The target is a DUF4298 domain-containing protein from Actinomycetes.

Target sequence: MNNSPEEHTPDQKAALERLSVAQGNLVKSREAYEKAVEGLEAIKAYNETMKPLMAYYDNGWQADVTATDSIFERPEAAGEDEIWDMHGGQYELMRELLALSSQFFVRVPGEDSDEN

Starting antibody Fv, numbered sequentially along each chain: VH: EVTLKESGPALVKPTQTLTLTCTFSGFSASTPGVGLGWIRQPPGKALEWLANIFRAGTKAYNPSLKNRLTISKDTSKNQVVLTMTNMDPVDTATYYCARLSISPRSVWGQGTMVTVSS VL: DIQMTQSPSSLSASVGDRVTITCLASEDIDKLLAWYQQKPGKAPKLLIYAASKLQSGVPSRFSGSGSGTDYTLTISSLQPEDFATYYCQQLYLPPLTFGGGTKVEIK

The predicted pose of the binder on its target:
């Protein structure tokens, strides 16, 4: 056997086509993996930035908001809703990741119900 | 002004499939931290969490009902849909759509009564 | 799954009484607990978020406390409009379970 397409048997041609489809899916999986790793690093960074924000919210934030209540042009961080949007978003994201991870470890690949 | 409104049939026969739609306004389903869920309450009984769909589309279900429940969302229509198969008279309840959050920004719909009887 | 055991299931009280309702979680929920008030025919209304933080517009006679597995809702001086059913909900881990409810009735 050689690498010439016209010298492959019909069975070999069919097998190479199936391998070619698999190769395409492999490349897509590698790209998705790299993006997933980037996302994980972004989530770690998000959690780190929330630590000093929530520490301040829990200790000193209210006093500073009260002391500046007559000032119209305050930073967005003076808005309680702005802080809670990020805090609530953080927990919802973590709960979603936990749900996704739980589904992965208890199911057989290919039985995902996402197809509807 | 943030609102949620449930819609669907008031009466369902045993074995039929219930489909409920939650239409929301005042926020987008793609807004950070916007997960929507369904809760039910049989007459005179406690609240029971049914399902949640998260921003990225991940779903979570009440384990005792998961084979009967499907939740989906359509962000272009600001809708979340719950489907419950094989309805039984014990499933008679008020069904609520809610944004369930650890923050003060949680929001509930007014609920829709669904009666299951022949 | 995290079980929420709410007690008592009902109580009778007079206007002015101090009322205490408890929720016990089967595992640590890190203060990710909400308290709701529900009147007949109405959706639940958020009273307390994050175990101890009072929702805007809720009277200061309502307070929440607790950590780990043990959580308490207190009404310091019961008013006529407070006769309702109260629920806790854990928001730590799905399934996002509710307590069984506490019906507060006039004595």
């Amino acid at each position: 056997m050689n690498n010439s397409p016209e010298e492959h048997t019909p069975d070999q041609k069919a097998a190479l086509e199936r391998l070619s489809v698999a190769q395409g899916n492999l490349v897509k999986s590698r790209e998705a993996y790299e993006k997933a790793v980037e996302g994980l690093e972004a989530i770690k960074a998000y959690n780190e930035t929330m630590k000093p924000l929530m520490a301040y919210y829990d200790n000193g934030w209210q006093a500073d908001v009260t002391a500046t209540d007559s000032i119209f042009e305050r930073p967005e961080a003076a808005g309680e809703d702005e802080i809670w949007d990020m805090h609530g978003g953080q927990y919802e994201l973590m709960r979603e990741l936990l749900a996704l991870s739980s589904q992965f470890f208890v199911r057989v690949p290919g039985e995902d119900s996402d197809e509807n | 002004e943030v609102t949620l409104k449930e819609s669907g049939p008031a009466l369902v026969k045993p074995t039929q499939t219930l489909t409920l739609t939650c239409t929301f306004s005042g926020f987008s389903a793609s807004t950070p931290g916007v997960g929507l869920g369904w809760i039910r309450q049989p007459p005179g009984k406690a609240l029971e969490w049914l399902a949640n769909i998260f921003r990225a589309g991940t779903k979570a279900y009440n384990p005792s009902l998961k084979n009967r429940l499907t939740i989906s969302k359509d962000t272009s229509k600001n809708q979340v849909v719950l489907t419950m198969t094989n309805m039984d008279p014990v499933d008679t309840a008020t069904y609520y759509c809610a944004r369930l959050s650890i923050s003060p920004r949680s929001v509930w719909g007014q609920g829709t009564m669904v009666t299951v009887s022949s | 799954d995290i079980q929420m055991t709410q007690s008592p299931s009902s109580l009778s009280a007079s206007v002015g009484d101090r009322v205490t309702i408890t929720c016990l979680a089967s595992e640590d929920i890190d203060k990710l607990l909400a308290w709701y008030q529900q009147k007949p025919g109405k959706a639940p209304k958020l009273l307390i978020y994050a175990a101890s933080k009072l929702q805007s517009g809720v009277p200061s006679r309502f307070s929440g406390s607790g950590s780990g597995t043990d959580y308490t809702l207190t009404i310091s001086s019961l008013q006529p409009e407070d006769f309702a059913t109260y629920y806790c909900q854990q928001l730590y881990l799905p399934p996002l379970t509710f307590g069984g409810g506490t019906k507060v009735e006039i004595k």

All structures and changes in binding here are predictions, not measurements.

What does heavy-chain G35→S do, given that the glycine backbone hydrogen-bonds to target E92?

The candidate is predicted to bind better and becomes the reference, the design on which further edits are made. The serine only grazes E92, so its contacts do not explain the gain.

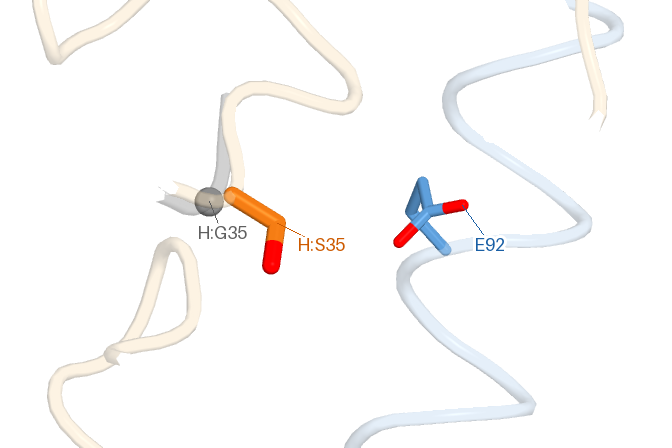
Heavy-chain G35→S near target E92, with the old binder overlaid on the new pose, the old residue gray, the new orange and the target blue. Only one of the repeated predictions is pictured each time, with dashes for its possible hydrogen bonds; the discussion ignores those that don't recur across predictions.

Heavy-chain R105 forms a salt bridge with target D85. How does R105→K fare?

Predicted binding is about the same, and the reference stays. Lysine keeps the bridge and rests against target D81, suggesting that either positive side chain suits this acidic patch.

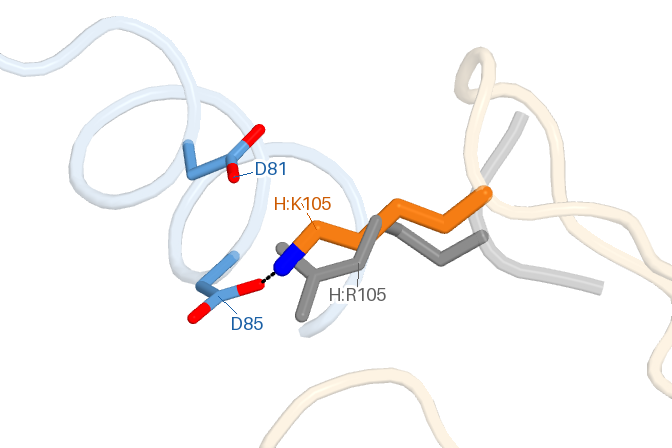
Heavy-chain R105→K beside target D81 and D85.

What about light-chain E27→Q + Y49→F, where E27 has no stable target contact and Y49 lies against target W84?

The pair is expected to make little difference and is not kept. Q27 also stays clear, while F49 still meets W84, so the tyrosine hydroxyl seems dispensable.

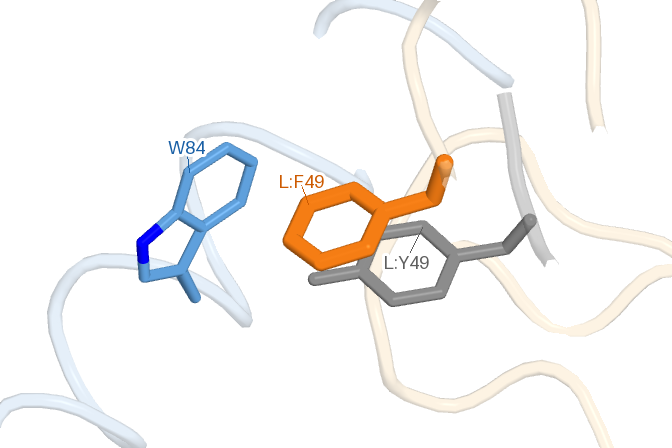
Light-chain Y49→F beside target W84.

What follows from heavy-chain R105→G, which replaces the arginine paired with target D85?

This edit is expected to hurt, so arginine stays. Glycine makes no lasting contact, and since lysine is tolerated, the lost positive side chain is the likely cause.

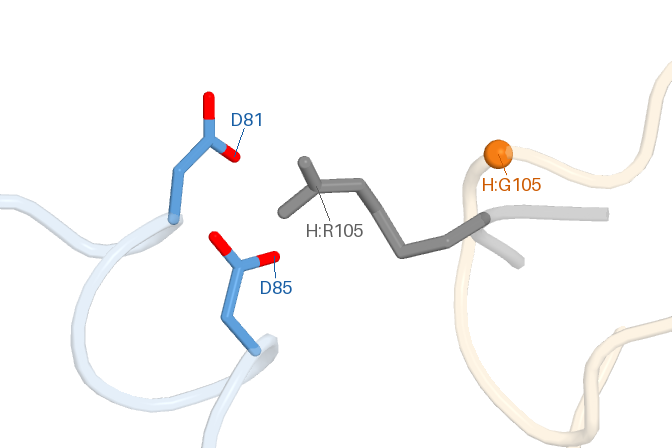
Heavy-chain R105→G with target D81 and D85.

Heavy-chain R55 brushes target E96, and heavy-chain P104 sits against target W84. What does R55→H + P104→A do?

The candidate is predicted to bind far worse and is dropped. It cannot be placed reliably on the target, so its contacts are unknown. Losing proline may loosen CDR-H3, but neither edit can be blamed alone.

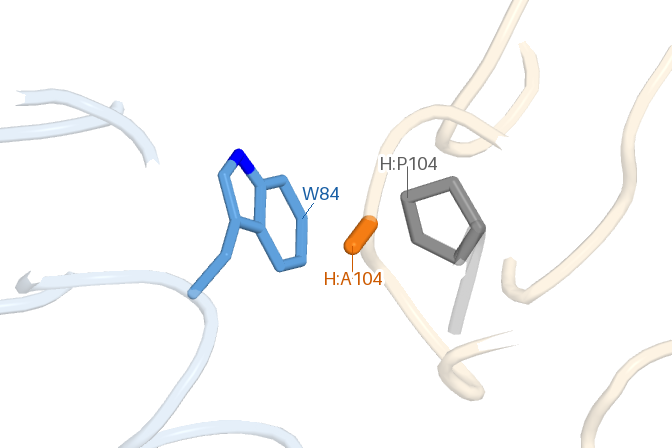
Heavy-chain P104→A with target W84.

Heavy-chain T58 hydrogen-bonds to target E96 and nestles against it and target L100, while light-chain L32 contacts target Y91. How does heavy-chain T58→Y + light-chain L32→W compare?

Together they are expected to hurt greatly, and neither is kept. No trustworthy bound arrangement emerges. Two larger aromatic side chains may crowd the interface, though their effects cannot be separated here.

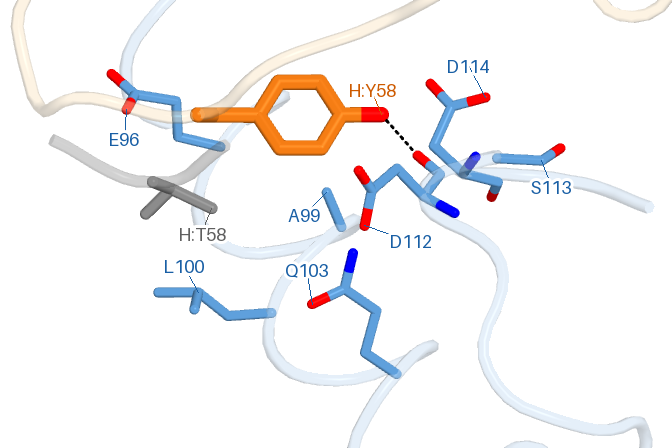
Heavy-chain T58→Y with target residues including E96, A99, L100 and Q103.

What comes of heavy-chain R55→K, where arginine only skims target E96?

Predicted binding hardly moves, and the reference stands. Lysine makes the same marginal contact and keeps the charge, which probably explains the tolerance but says little about histidine here.

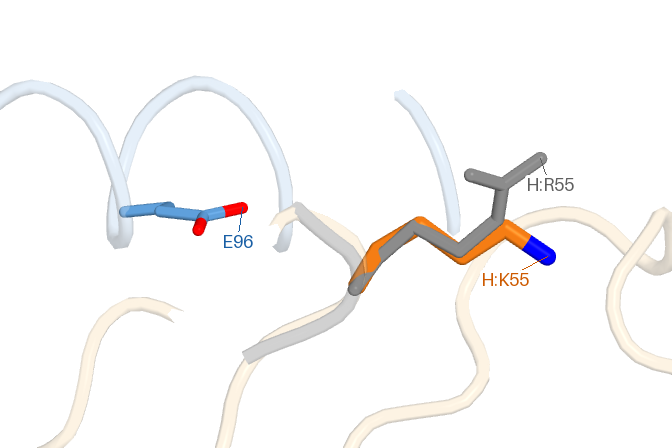
Heavy-chain R55→K near target E96.

Heavy-chain K59 makes a backbone hydrogen bond to target Q103, and heavy-chain L100 lightly touches target E92. What is the effect of K59→E + L100→F?

This candidate is predicted to bind better, and both edits enter the reference. E59 keeps the backbone bond, F100 has no persistent target contact, and light-chain K53 gains a hydrogen bond to target Y57. The benefit may be indirect and cannot be assigned to either edit.

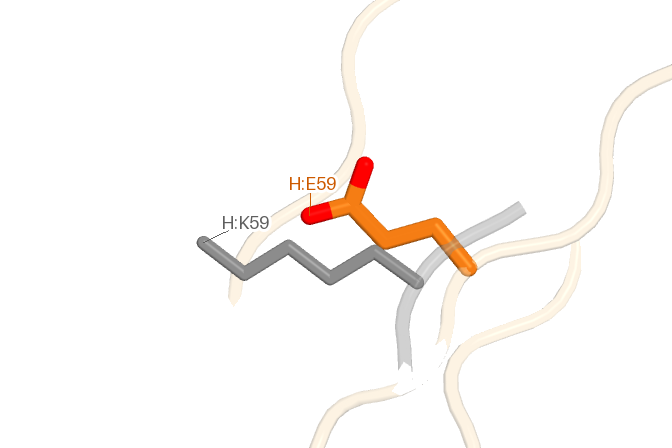
Heavy-chain K59→E, with no target residue near enough to show.

Light-chain P94 has no regular partner on the target. What happens with P94→D?

The edit is expected to help and is carried forward. Aspartate forms a salt bridge with target R95, the probable source of the gain. Light-chain L96 also settles against R95, while light-chain L91 loses its backbone hydrogen bond to it.

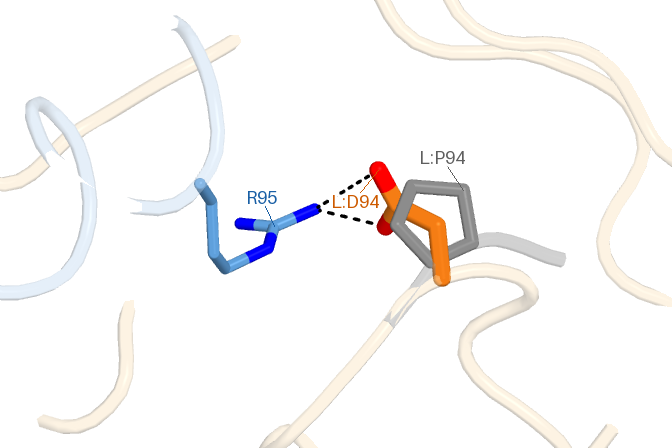
Light-chain P94→D beside target R95.

With light-chain D94 bridging to target R95, how does D94→L fare?

It is predicted to bind worse, so aspartate remains. Leucine only brushes target R95 and A99. Light-chain L91 and Y92 gain backbone hydrogen bonds to R95, but these apparently cannot replace the charge pair and the lost packing of light-chain L96.

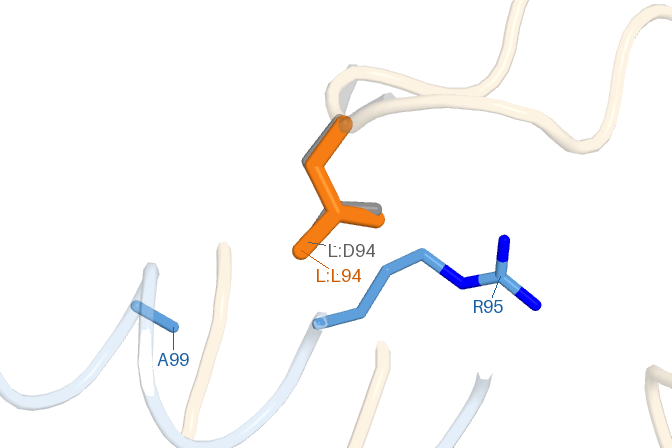
Light-chain D94→L with target R95 and A99.

What does heavy-chain T58→Y do alone, where threonine touches target E96, A99 and L100 and bonds to E96 through both backbone and side chain?

It is expected to hurt and is set aside. Tyrosine keeps the backbone bond and lies against target E96, L100 and Q103, but loses the side-chain bond, a plausible cost. The larger drop alongside light-chain L32→W suggests that tryptophan adds harm, although the references differ.

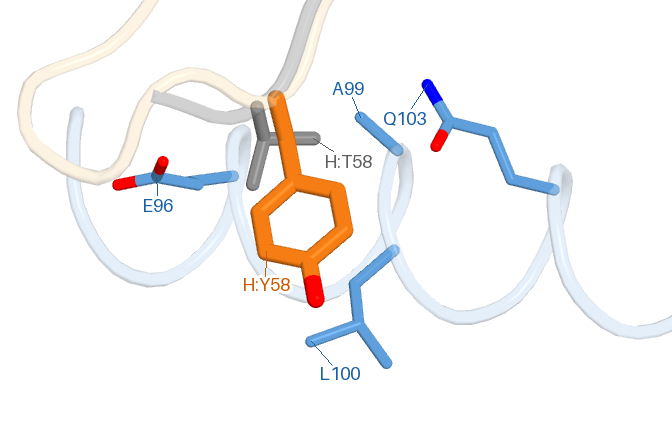
Heavy-chain T58→Y among target E96, A99, L100 and Q103.

Heavy-chain P32 grazes target D85 and G89, while heavy-chain S103 meets target W84. What about P32→I + S103→Y?

Predicted to bind better, this candidate becomes the reference. I32 packs against D85, and Y103 covers target W84, H87 and G88, hydrogen-bonding to H87. Heavy-chain I102 gives up W84 and H87, while heavy-chain S35 gains a hydrogen bond to target R95. Fuller coverage of the helix may explain the result, with neither edit isolated.

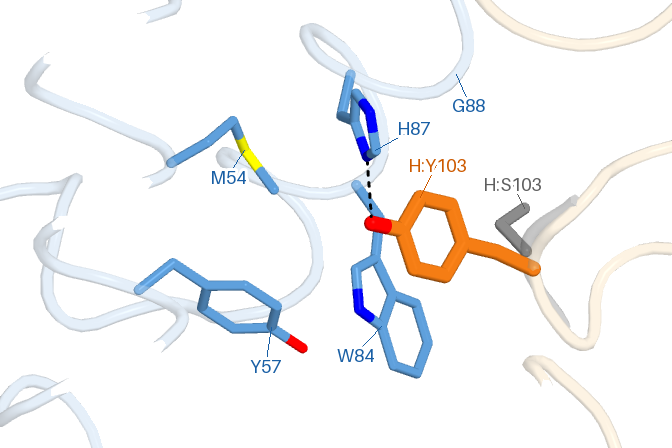
Heavy-chain S103→Y with target M54, Y57, W84, H87 and G88.

How does light-chain Y49→S compare, given that the tyrosine leans on target W84?

Binding is expected to stay much the same, and tyrosine is retained. Serine loses the contact, while heavy-chain I32 picks up target M86 and G89. With phenylalanine also tolerated, this position appears undemanding.

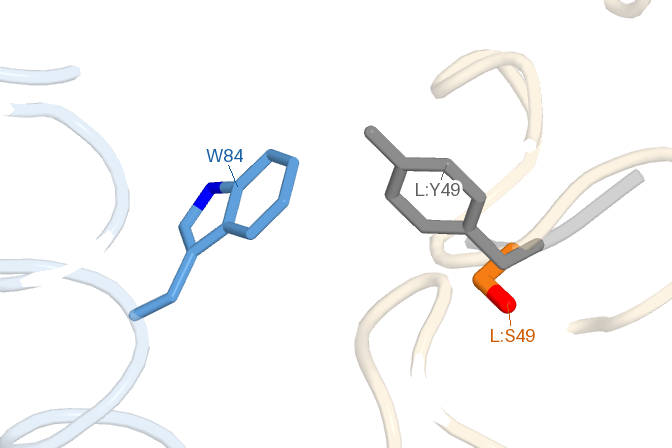
Light-chain Y49→S near target W84.

Heavy-chain V34 just reaches target E92, and heavy-chain P104 rests on target W84. What does V34→H + P104→V bring?

The pair is predicted to bind far worse and is discarded. H34 has no stable contact, V104 only skims target D85, and heavy-chain S35 and Y103 lose their bonds to target R95 and H87, respectively. Both candidates that replace P104 fall steeply, hinting that proline shapes the loop, but each carries a second edit.

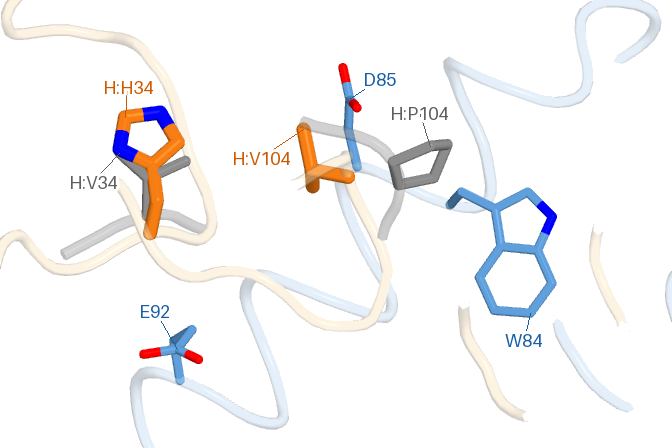
Heavy-chain V34→H + P104→V with target W84, D85 and E92, the old binder overlaid on the new pose.

What about heavy-chain V34→Q + F54→H, where valine grazes target E92 and phenylalanine lies across target R95 and E96?

These edits are expected to hurt, leaving the reference unchanged. Q34 still grazes E92, and H54 keeps the packing while adding a hydrogen bond to E92. Bonds from heavy-chain S35 to R95 and from heavy-chain R105 to the target D81 backbone disappear, perhaps outweighing that addition and new light-chain contacts. Either edit could be responsible.

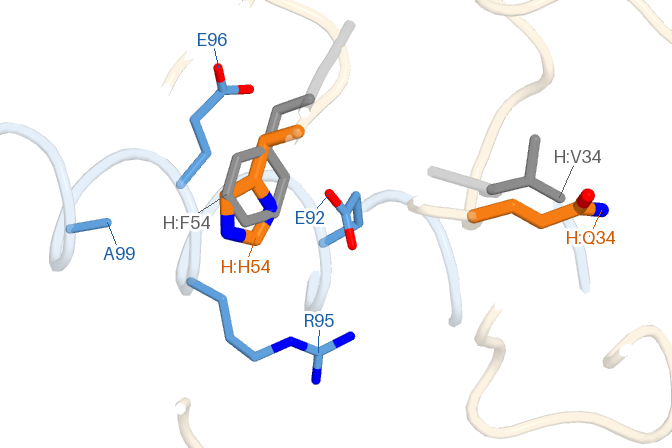
Heavy-chain V34→Q + F54→H with target E92, R95, E96 and A99.

The best design overall carries heavy-chain P32→I + G35→S + K59→E + L100→F + S103→Y and light-chain P94→D. It is predicted to bind far better than the start, with a confidently modelled interface.

Final sequence: VH: EVTLKESGPALVKPTQTLTLTCTFSGFSASTIGVSLGWIRQPPGKALEWLANIFRAGTEAYNPSLKNRLTISKDTSKNQVVLTMTNMDPVDTATYYCARFSIYPRSVWGQGTMVTVSS VL: DIQMTQSPSSLSASVGDRVTITCLASEDIDKLLAWYQQKPGKAPKLLIYAASKLQSGVPSRFSGSGSGTDYTLTISSLQPEDFATYYCQQLYLDPLTFGGGTKVEIK

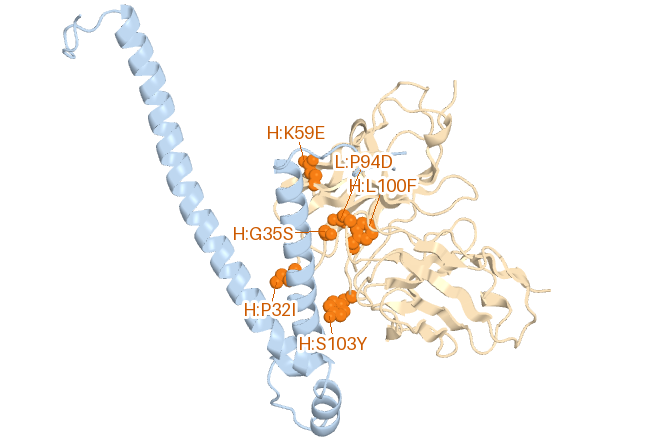
The whole final complex, target pale blue and binder pale orange, with side chains that differ from the start as orange spheres.

On this helical surface, the predictions favor matched charges: arginine or lysine at heavy-chain 105 facing target D81 and D85, and aspartate at light-chain 94 facing target R95. They favor small hydroxyl side chains at heavy-chain 35, which finally bonds to target E92 and R95, and at heavy-chain 58, beside target E96. Heavy-chain I32 and Y103 supply hydrophobic and aromatic packing along target W84 to G88, though they are supported only as a pair, as are heavy-chain E59 and F100.

Light-chain 49 tolerates variation. The predictions disfavor glycine at heavy-chain 105, leucine at light-chain 94 and tyrosine at heavy-chain 58. On the weaker evidence of paired edits, they also favor keeping the rigid heavy-chain P104, along with the nonpolar heavy-chain V34 and F54 and light-chain L32.